# Interface changes in a nanobody against an IclR family regulator

Target, a bacterial IclR family transcriptional regulator: MNISEKPDKSSNKVPKNQAATYSAPALEKGLDILELLAETEGGLSQKDLSSRIGRSVSEIYRMLNVLVQRGYVVSESDSYTLSTKLFQLSHYYPPTARLVTEATPLMHELSREIEFSCHLSVYNMGKQTVIASAEVPHGMGFHFRVGTEIGIPLSASGQVLVAFHDPITRGLRIKECFEGSKIEEDRFRKSLDEVLRKGFSSIQSRQFSGLHAVSFPVLDINHKAIAALTVPMLKRLDVKQTSLKEVEKKLGKCAELLNHRIS

Starting nanobody: QVQLVESGGGLVQAGGSLRLSCAASGRTFGTYSMGWFRQAPGKEREFVAVVSRSGRKADYAHSVKGRFTISRDNAKNTVYLQMNSLKPEDTAVYYCAVIVVDVGDAAEMYWGQGTQVTVSS

Folding the sequences together gives this model.
């Protein structure tokens, strides 16, 4: 087996004292197919999939057939789309499911009241994932689609998801977010002092003063952040909007009510 | 990464029209809402118009509503701003922007270089 690479990106092959590596090319190909279909509106043919993934039709054909057989993908006249299987799996995950169920009506009422969109996100391995979203009822605003991945270092929600933990957990999360950039890490650590003192994050965009985000922790019984509830704001000088202070107040009340419902 | 290039600015007399274009490069054009902002000398950059990912919803600053129209052509990776009934107070550098949902909720945006619009009385 020698392709110009050994399969994956292992640095081969001066012999090593102890190494065990696992490679699962078929699983990787199957995941690539699922992810590509998730990003695409409408179906894709085998040829389209082959072209976009950069592999031969015969290579992906076996993976695609397994995905169809297992119910992850629907096939209709050489047009492949995702089935509802992934949606079903996401609803079997109890902690997220209950949090979304309790948060959703509160978030819709909040969005109606403040006339901005809001979203709920959870920490995931140095990033965060949006698990619920409420779009402003009228007009347009910023909103984050469920499933969106957001960075930690530059976001109000990221500050909240890291700050409201014991020092050991906080340190581990910071380490996951910063791979070797000590200067950026130290700046982030300092930003958390204000967040801890205030009980929430409220930060303005460094690039445009009209962009602002407010985020409150959703806290468990031990006062640890299990999620962040966030309002991103585009401030407009030409229309009357709910003020930053009022948003902070109402978002805080929403987060407190959610904390009560999930305890 | 997204790169944005504005064009179509220039000098126009009050009451006239201009059409601004913003060509976007990158694989993610249809993923984001896009907008136009403007900055007059000595003033803060301000919102002008925004259009949804699909092009089906738009919103406008009060000062331009009824006179300006934003649209997008996702096949051409281009967003447009049709500006009619221009006034001297519309004079500004106009910036195309992408509102990047997946960067962070501190509202990270990618900006073009800007195109000058000057409306003479």
């Amino acid at each position: 087996m020698n392709i110009s690479e050994k399969p994956d990106k292992s640095s081969n092959k001066v012999p090593k004292n102890q190494a065990a590596t696992y490679s699962a090319p078929a699983l990787e190909k199957g995941l690539d197919i699922l992810e590509l279909l998730a990003e695409t509106e409408g179906g894709l043919s085998q040829k389209d999939l082959s072209s976009r993934i950069g592999r031969s039709v015969s290579e992906i054909y076996r993976m695609l057939n397994v995905l169809v057989q297992r119910g992850y993908v629907v096939s209709e006249s050489d047009s492949y789309t995702l089935s509802t299987k992934l949606f079903q799996l996401s609803h079997y995950y109890p902690p997220t499911a209950r949090l979304v169920t309790e948060a959703t009506p509160l978030m819709h009422e909040l969005s109606r009241e403040i006339e901005f969109s809001c979203h709920l996100s959870v920490y995931n391995m140095g990033k965060q994932t949006v698990i619920a979203s409420a779009e402003v009822p009228h007009g347009m605003g910023f909103h984050f689609r469920v499933g969106t991945e957001i960075g930690i270092p530059l976001s109000a929600s990221g500050q909240v998801l890291v700050a409201f933990h014991d020092p050991i957990t906080r340190g581990l999360r910071i380490k996951e977010c910063f791979e070797g950039s000590k200067i950026e890490e130290d700046r982030f650590r300092k930003s958390l002092d204000e967040v801890l003192r205030k009980g929430f994050s409220s930060i303005q965009s460094r690039q445009f003063s009209g962009l602002h985000a407010v985020s409150f922790p959703v806290l468990d019984i031990n006062h640890k952040a299990i999620a962040a509830l966030t309002v991103p704001m585009l401030k407009r000088l030409d229309v009357k909007q709910t003020s930053l202070k009022e948003v902070e107040k109402k978002l805080g009340k929403c987060a407190e009510l959610l904390n009560h419902r999930i305890s | 990464q997204v790169q944005l290039v504005e064009s179509g600015g220039g000098l126009v007399q009050a009451g006239g029209s201009l059409r601004l274009s913003c060509a976007a490069s990158g694989r993610t054009f249809g993923t984001y809402s896009m907008g136009w902002f403007r900055q007059a000398p000595g003033k803060e950059r301000e919102f002008v118009a925004v259009v949804s990912r699909s092009g089906r919803k738009a919103d406008y600053a009060h000062s331009v509503k009824g006179r300006f129209t934003i649209s997008r052509d996702n096949a051409k990776n281009t967003v447009y701003l049709q500006m009619n009934s221009l006034k001297p107070e519309d004079t500004a550098v106009y910036y195309c922007a992408v509102i990047v949902v997946d960067v962070g909720d501190a509202a990270e945006m990618y900006w073009g270089q800007g195109t000058q619009v000057t409306v003479s009385s």

The site combines nonpolar target side chains (M140, F142, F144, F208, L211) with a polar spot at A156 and S157. In the starting nanobody, CDR2 covers target M140, CDR3 lies across F142 and F144, and the framework surrounds F208. Binder D105 hydrogen-bonds to the polar spot, and binder D59 forms a salt bridge with target R236.

Structures and outcomes are computed rather than measured, with each effect obtained by comparing predicted interfaces. Numbering is sequential along each chain. Each mutant is made from, and compared with, the best design so far, called the parent.

## M109E

M109E weakens the modelled interaction and is dropped. In the parent, this CDR3 methionine rests against target L211. The mutant cannot be placed reliably, but a carboxylate is probably a poor partner for leucine.

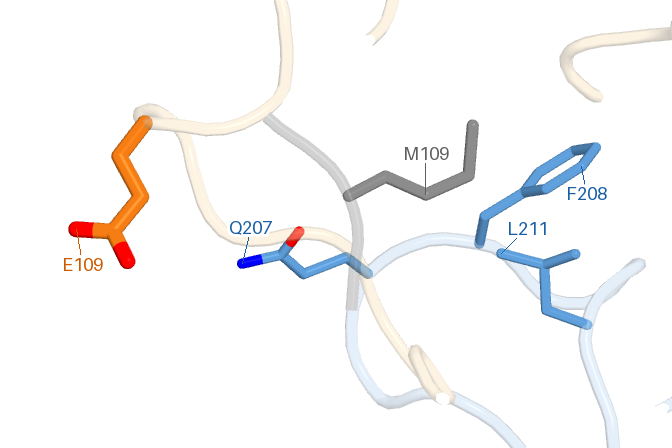
M109E overlaid on the parent complex near target Q207, F208 and L211, with the old side chain gray, the new one orange and target residues blue. The close-ups each come from a single predicted structure, whose polar contacts are dashed; some don't hold up in repeat predictions, and the text doesn't count them.

## R53W

With R53W in CDR2, the nanobody is predicted to bind better. The arginine sits close to target R145, a like charge, whereas tryptophan lies against it. The change plausibly replaces repulsion with a favorable contact between a ring and a cation. This mutant becomes the parent.

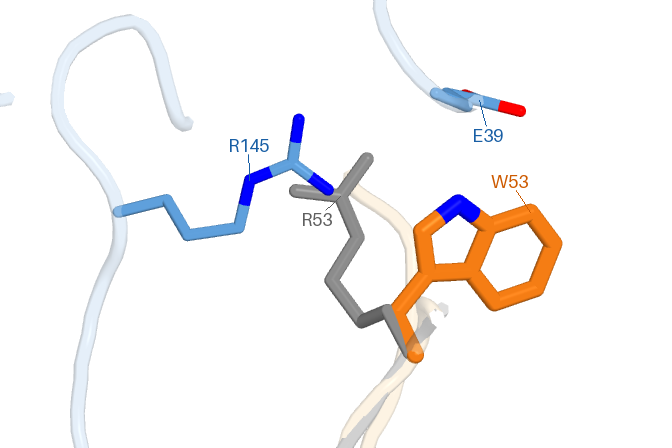
R53W near target E39 and R145, with the parent overlaid on the mutant complex.

## S52P, R56K, D102G and D105G

Together, S52P, R56K, D102G and D105G make the modelled interaction much weaker, so the parent stays. In its CDR2, S52 grazes target M140 and R56 pairs with target E41. In CDR3, D102 makes a backbone hydrogen bond with target G151, and D105 bonds to target A156 and S157. Losing the D105 carboxylate is a likely cost, though the mutant's position is uncertain and no change is isolated.

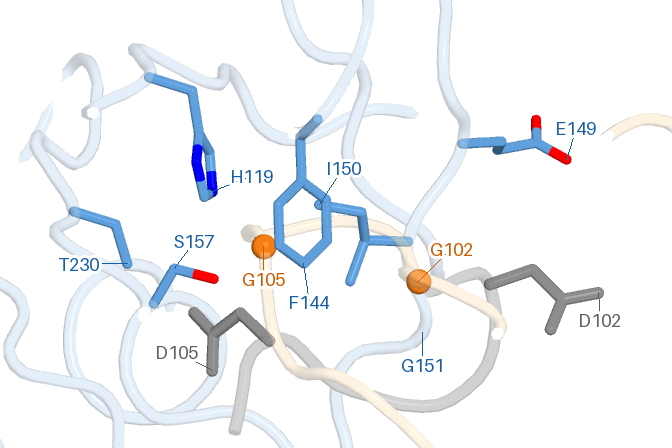
D105G and D102G overlaid on the parent complex near target F144, G151, S157 and T230.

## T31D, V101L, V103P and G104S

The T31D, V101L, V103P and G104S mutant is predicted to bind worse and is discarded. The parent's T31, in CDR1, only brushes target R145. In CDR3, V101 contacts target F144 and T148, V103 meets target L154, and G104 skims the same surface. No dependable arrangement emerges for the mutant; adding proline and removing glycine may distort the loop.

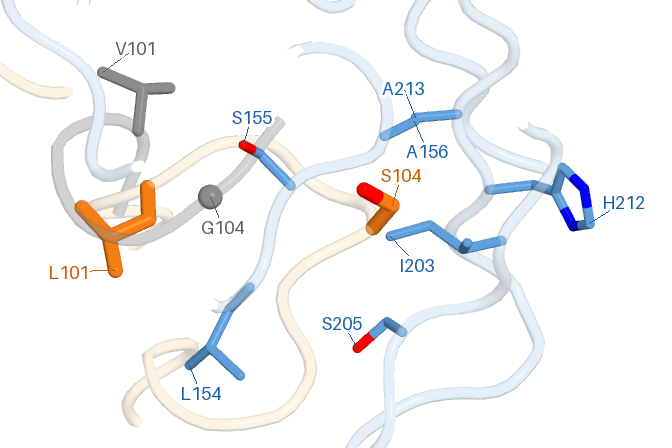
G104S and V101L overlaid on the parent complex near target L154, S155 and I203.

## S52N, K57R and M109V

The modelled interaction gets stronger with S52N, K57R and M109V, and all three are carried forward. In CDR2, N52 reaches target H143, while R57 preserves the salt bridge to target E135. V109 keeps methionine's contacts with target F208 and L211, suggesting that a smaller nonpolar residue suffices where glutamate fares poorly. Binder V101 loses target T148, and the net gain cannot be assigned to one change.

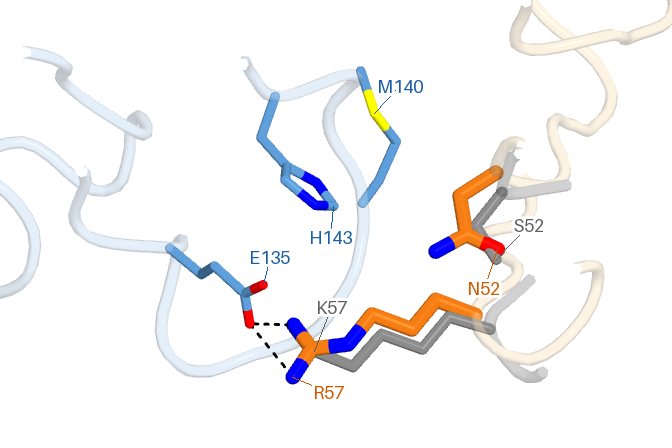
K57R and S52N beside target E135, M140 and H143.

## D59S, D105S and V109P

Combining D59S, D105S and V109P gives far worse predicted binding, and none is kept. In the parent, D59 bonds to the target M140 backbone and pairs with R236, D105 occupies the polar spot, and V109 contacts target F208 and L211. The mutant has no reliable placement. Serine, being short and neutral, probably cannot replace either aspartate, and proline may strain CDR3.

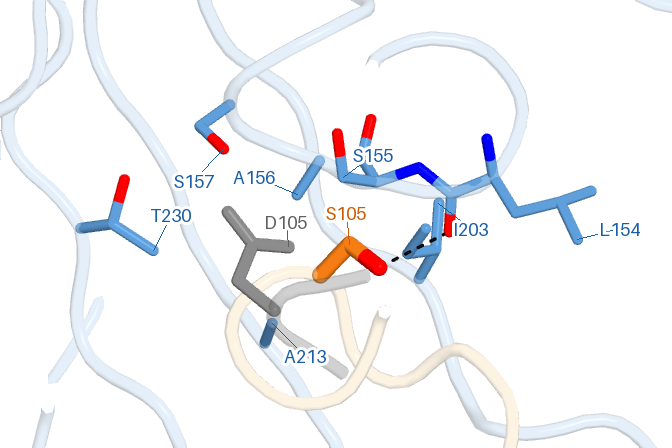
D105S beside target S155, A156, S157 and T230.

## I99F, V103I, A107G and E108Y

The CDR3 changes I99F, V103I, A107G and E108Y strengthen the modelled interaction, giving a new parent. F99 retains target F142 and also reaches L211. Y108 lies against target Q207, replacing glutamate's salt bridge to R206. I103 and G107 touch the target more lightly than their predecessors. The added aromatic surface may outweigh those losses, although only the combination is tested.

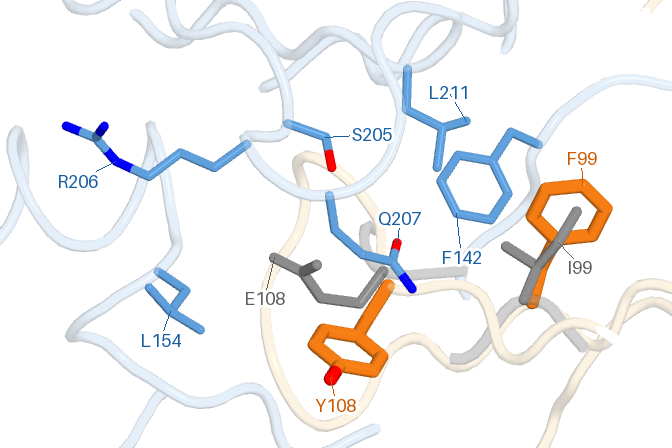
E108Y and I99F beside target F142, R206, Q207 and L211.

## A106Y

A106Y in CDR3 is predicted to bind worse, so alanine stays. Alanine contacts target I203, whereas tyrosine reaches target F142, F144, L211, P232 and M233 and hydrogen-bonds to the backbone of H212 and M233. Despite some other gains, binder V101 loses target F142, and D105 loses target F144 and its backbone bond to S155. The large ring appears to gain contacts at its neighbors' expense.

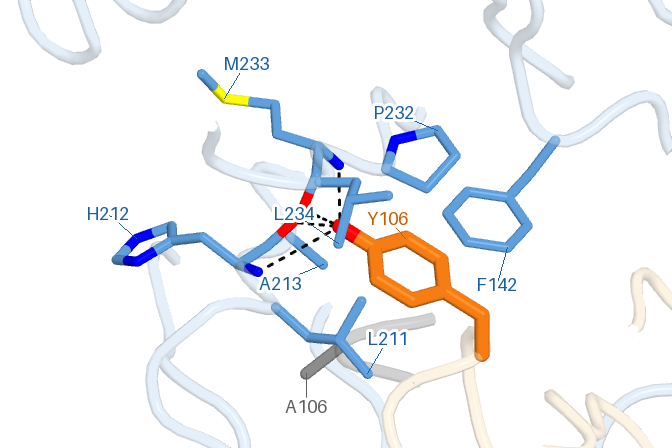
A106Y near target F142, L211, H212 and M233, with the parent overlaid on the mutant complex.

## S33V, V50I, D102Y and G104R

With S33V, V50I, D102Y and G104R, the modelled interaction gets far weaker, and the parent is retained. V33 in CDR1 gains contact with target M140 and F142, and I50 still meets M140. However, Y102 lacks the backbone bond to target G151, and R104 presses against target P153. The nanobody shifts, separating V101 from target F142 and D105 from target F144. Extra bulk in CDR3 is a plausible cause.

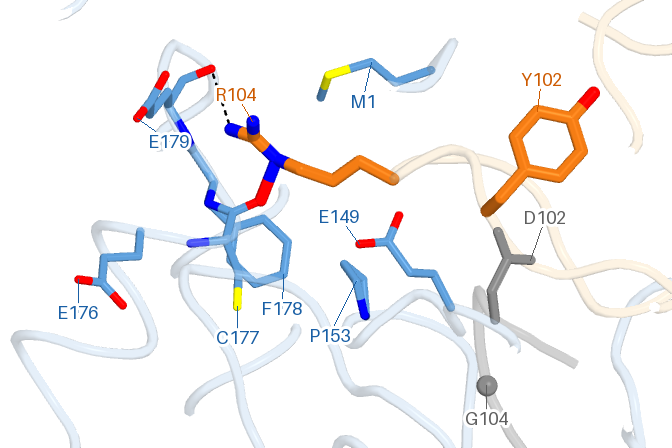
G104R and D102Y near target E149, P153 and E176, with the parent overlaid on the mutant complex.

## S33T, R57T, A58L and D105E

Predicted binding worsens with S33T, R57T, A58L and D105E, which are set aside. The nanobody sits differently, with T33 and L58 against target E176. T57 has no stable partner, whereas arginine engages target E135 and the nearby backbone. E105 leaves the polar spot and only brushes residues such as target P95 and I226. The new contacts apparently fail to make up for those lost.

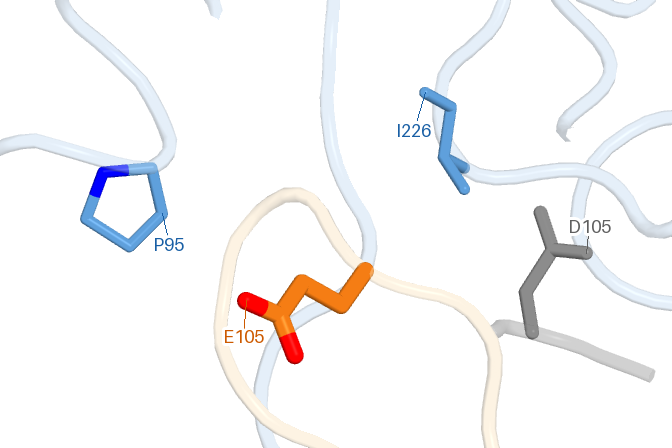
D105E near target P95 and I226, with the parent overlaid on the mutant complex.

## R57K, V101L and D102R

The mutant carrying R57K, V101L and D102R is predicted to bind much worse and is not kept. In the parent, R57 bonds to target E135 and the backbone of V136 and G139, V101 contacts target F142 and F144, and D102 bonds to target G151. The mutant's contacts are uncertain. Lysine at 57 pairs with E135 in earlier parents, so the CDR3 changes seem the likelier cause.

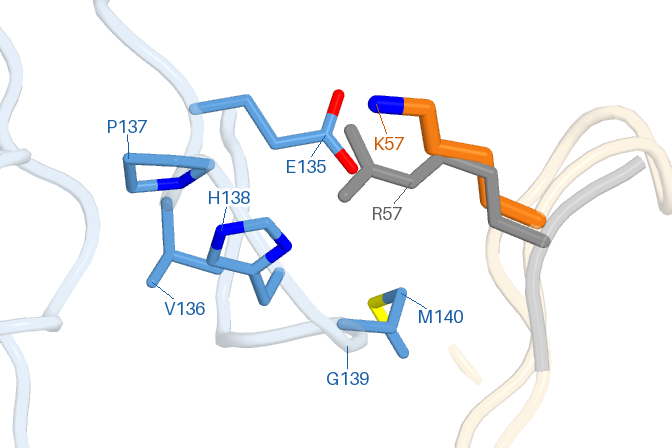
R57K beside target E135, V136 and G139.

## F99E, G107M and Y108G

F99E, G107M and Y108G greatly weaken the modelled interaction, leaving the parent in place. E99 loses target L211 and puts a charge against F142 and F144, which is probably unfavorable. M107 meets target L154, and G108 gives up target Q207. The nanobody also shifts, breaking the backbone bond between its D102 and target G151.

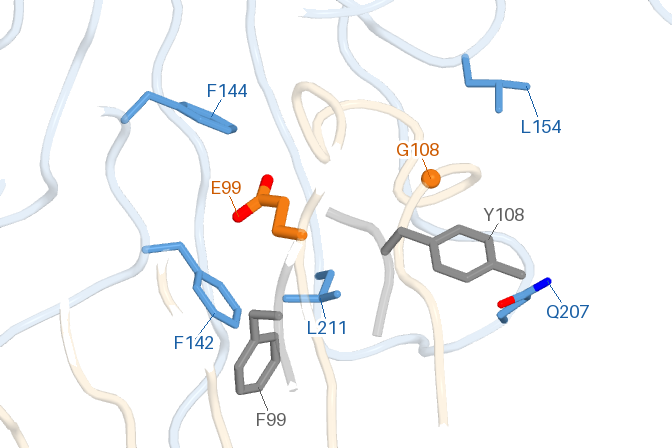
F99E and Y108G beside target F142, F144, Q207 and L211.

## S33I

S33I in CDR1 is predicted to bind better and is carried forward. Serine scarcely reaches target M140, while isoleucine contacts M140, F142 and L234, apparently filling a nonpolar gap. Binder F99 gains target F208, and W53 moves from target R145 to E135 and H143, while R57 and D59 lose some packing. The earlier valine and threonine substitutions come with other changes, which may mask their own effects.

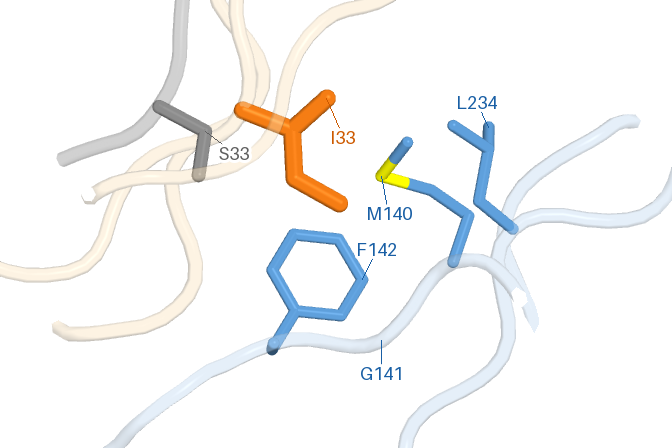
S33I beside target M140, F142 and L234.

## A106Y with I33 present

On this parent, A106Y again makes the modelled interaction weaker and is dropped. Tyrosine now lies against target S155, I203, S205 and A213, but alanine's backbone bond to target L154 disappears. So do the backbone bonds from binder I103 to target G151 and from binder D105 to target S155, along with the contact of W111 with target F208. In both parents, the ring seems to displace the surrounding loop.

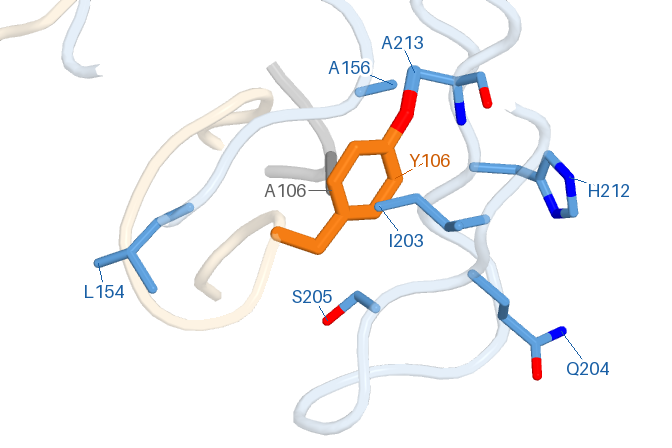
A106Y beside target L154, I203, S205 and A213.

## V51A, A58N, D102I and Y108A

Much worse predicted binding follows from V51A, A58N, D102I and Y108A, and the parent stands. Its CDR2 residues V51 and A58 only graze target M140, while D102 bonds to target G151 and Y108 contacts target Q207. The mutant cannot be positioned with confidence. Losing the tyrosine ring may matter, but D102 bonds through its backbone, so the contacts do not fully explain the large drop.

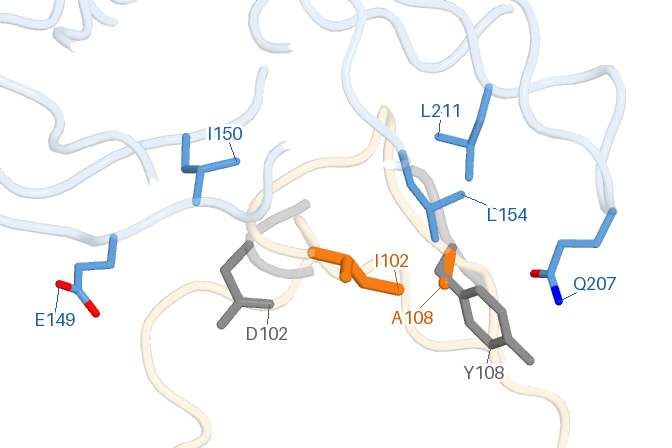
Y108A and D102I overlaid on the parent complex near target E149, I150 and Q207.

## Final design and target preferences

The best design carries S33I, S52N, R53W, K57R, I99F, V103I, A107G, E108Y and M109V. It is predicted to bind far better than the start, with a confidently modelled interface.

Final sequence: QVQLVESGGGLVQAGGSLRLSCAASGRTFGTYIMGWFRQAPGKEREFVAVVNWSGRRADYAHSVKGRFTISRDNAKNTVYLQMNSLKPEDTAVYYCAVFVVDIGDAGYVYWGQGTQVTVSS

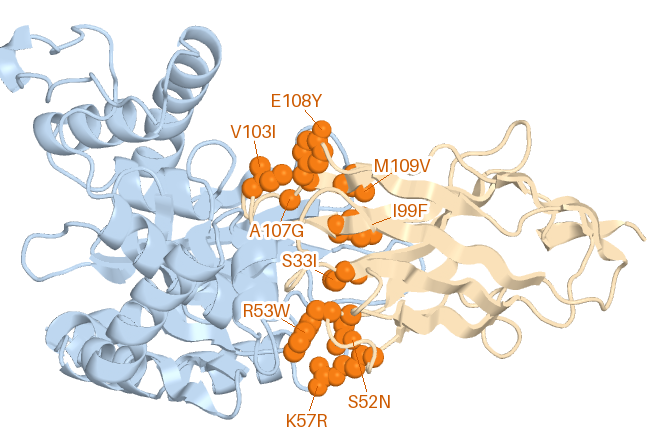
The final complex, with the target pale blue, the binder pale orange and changed side chains as orange spheres.

The predictions favor nonpolar side chains over target M140, F142, F144, L211 and L234, supplied by binder I33, V50, F99 and V101, with binder F37, V109 and W111 around target F208. At the edges, they favor binder W53 against target H143, R57 along the target backbone at V136 and P137, D59 opposite target R236, and Y108 on target Q207. Of the retained changes, only S33I and R53W are tested alone.

In CDR3, the favored designs keep D105 bonded to target A156 and S157, with small residues at 104, 106 and 107 and backbone bonds to target G151, L154, S155 and S205. Every mutant replacing D102 or D105 is predicted to bind worse, though always alongside other changes. The predictions most directly disfavor arginine at 53, glutamate at 109 and tyrosine at 106, whose added contacts come with the loss of the loop's existing ones.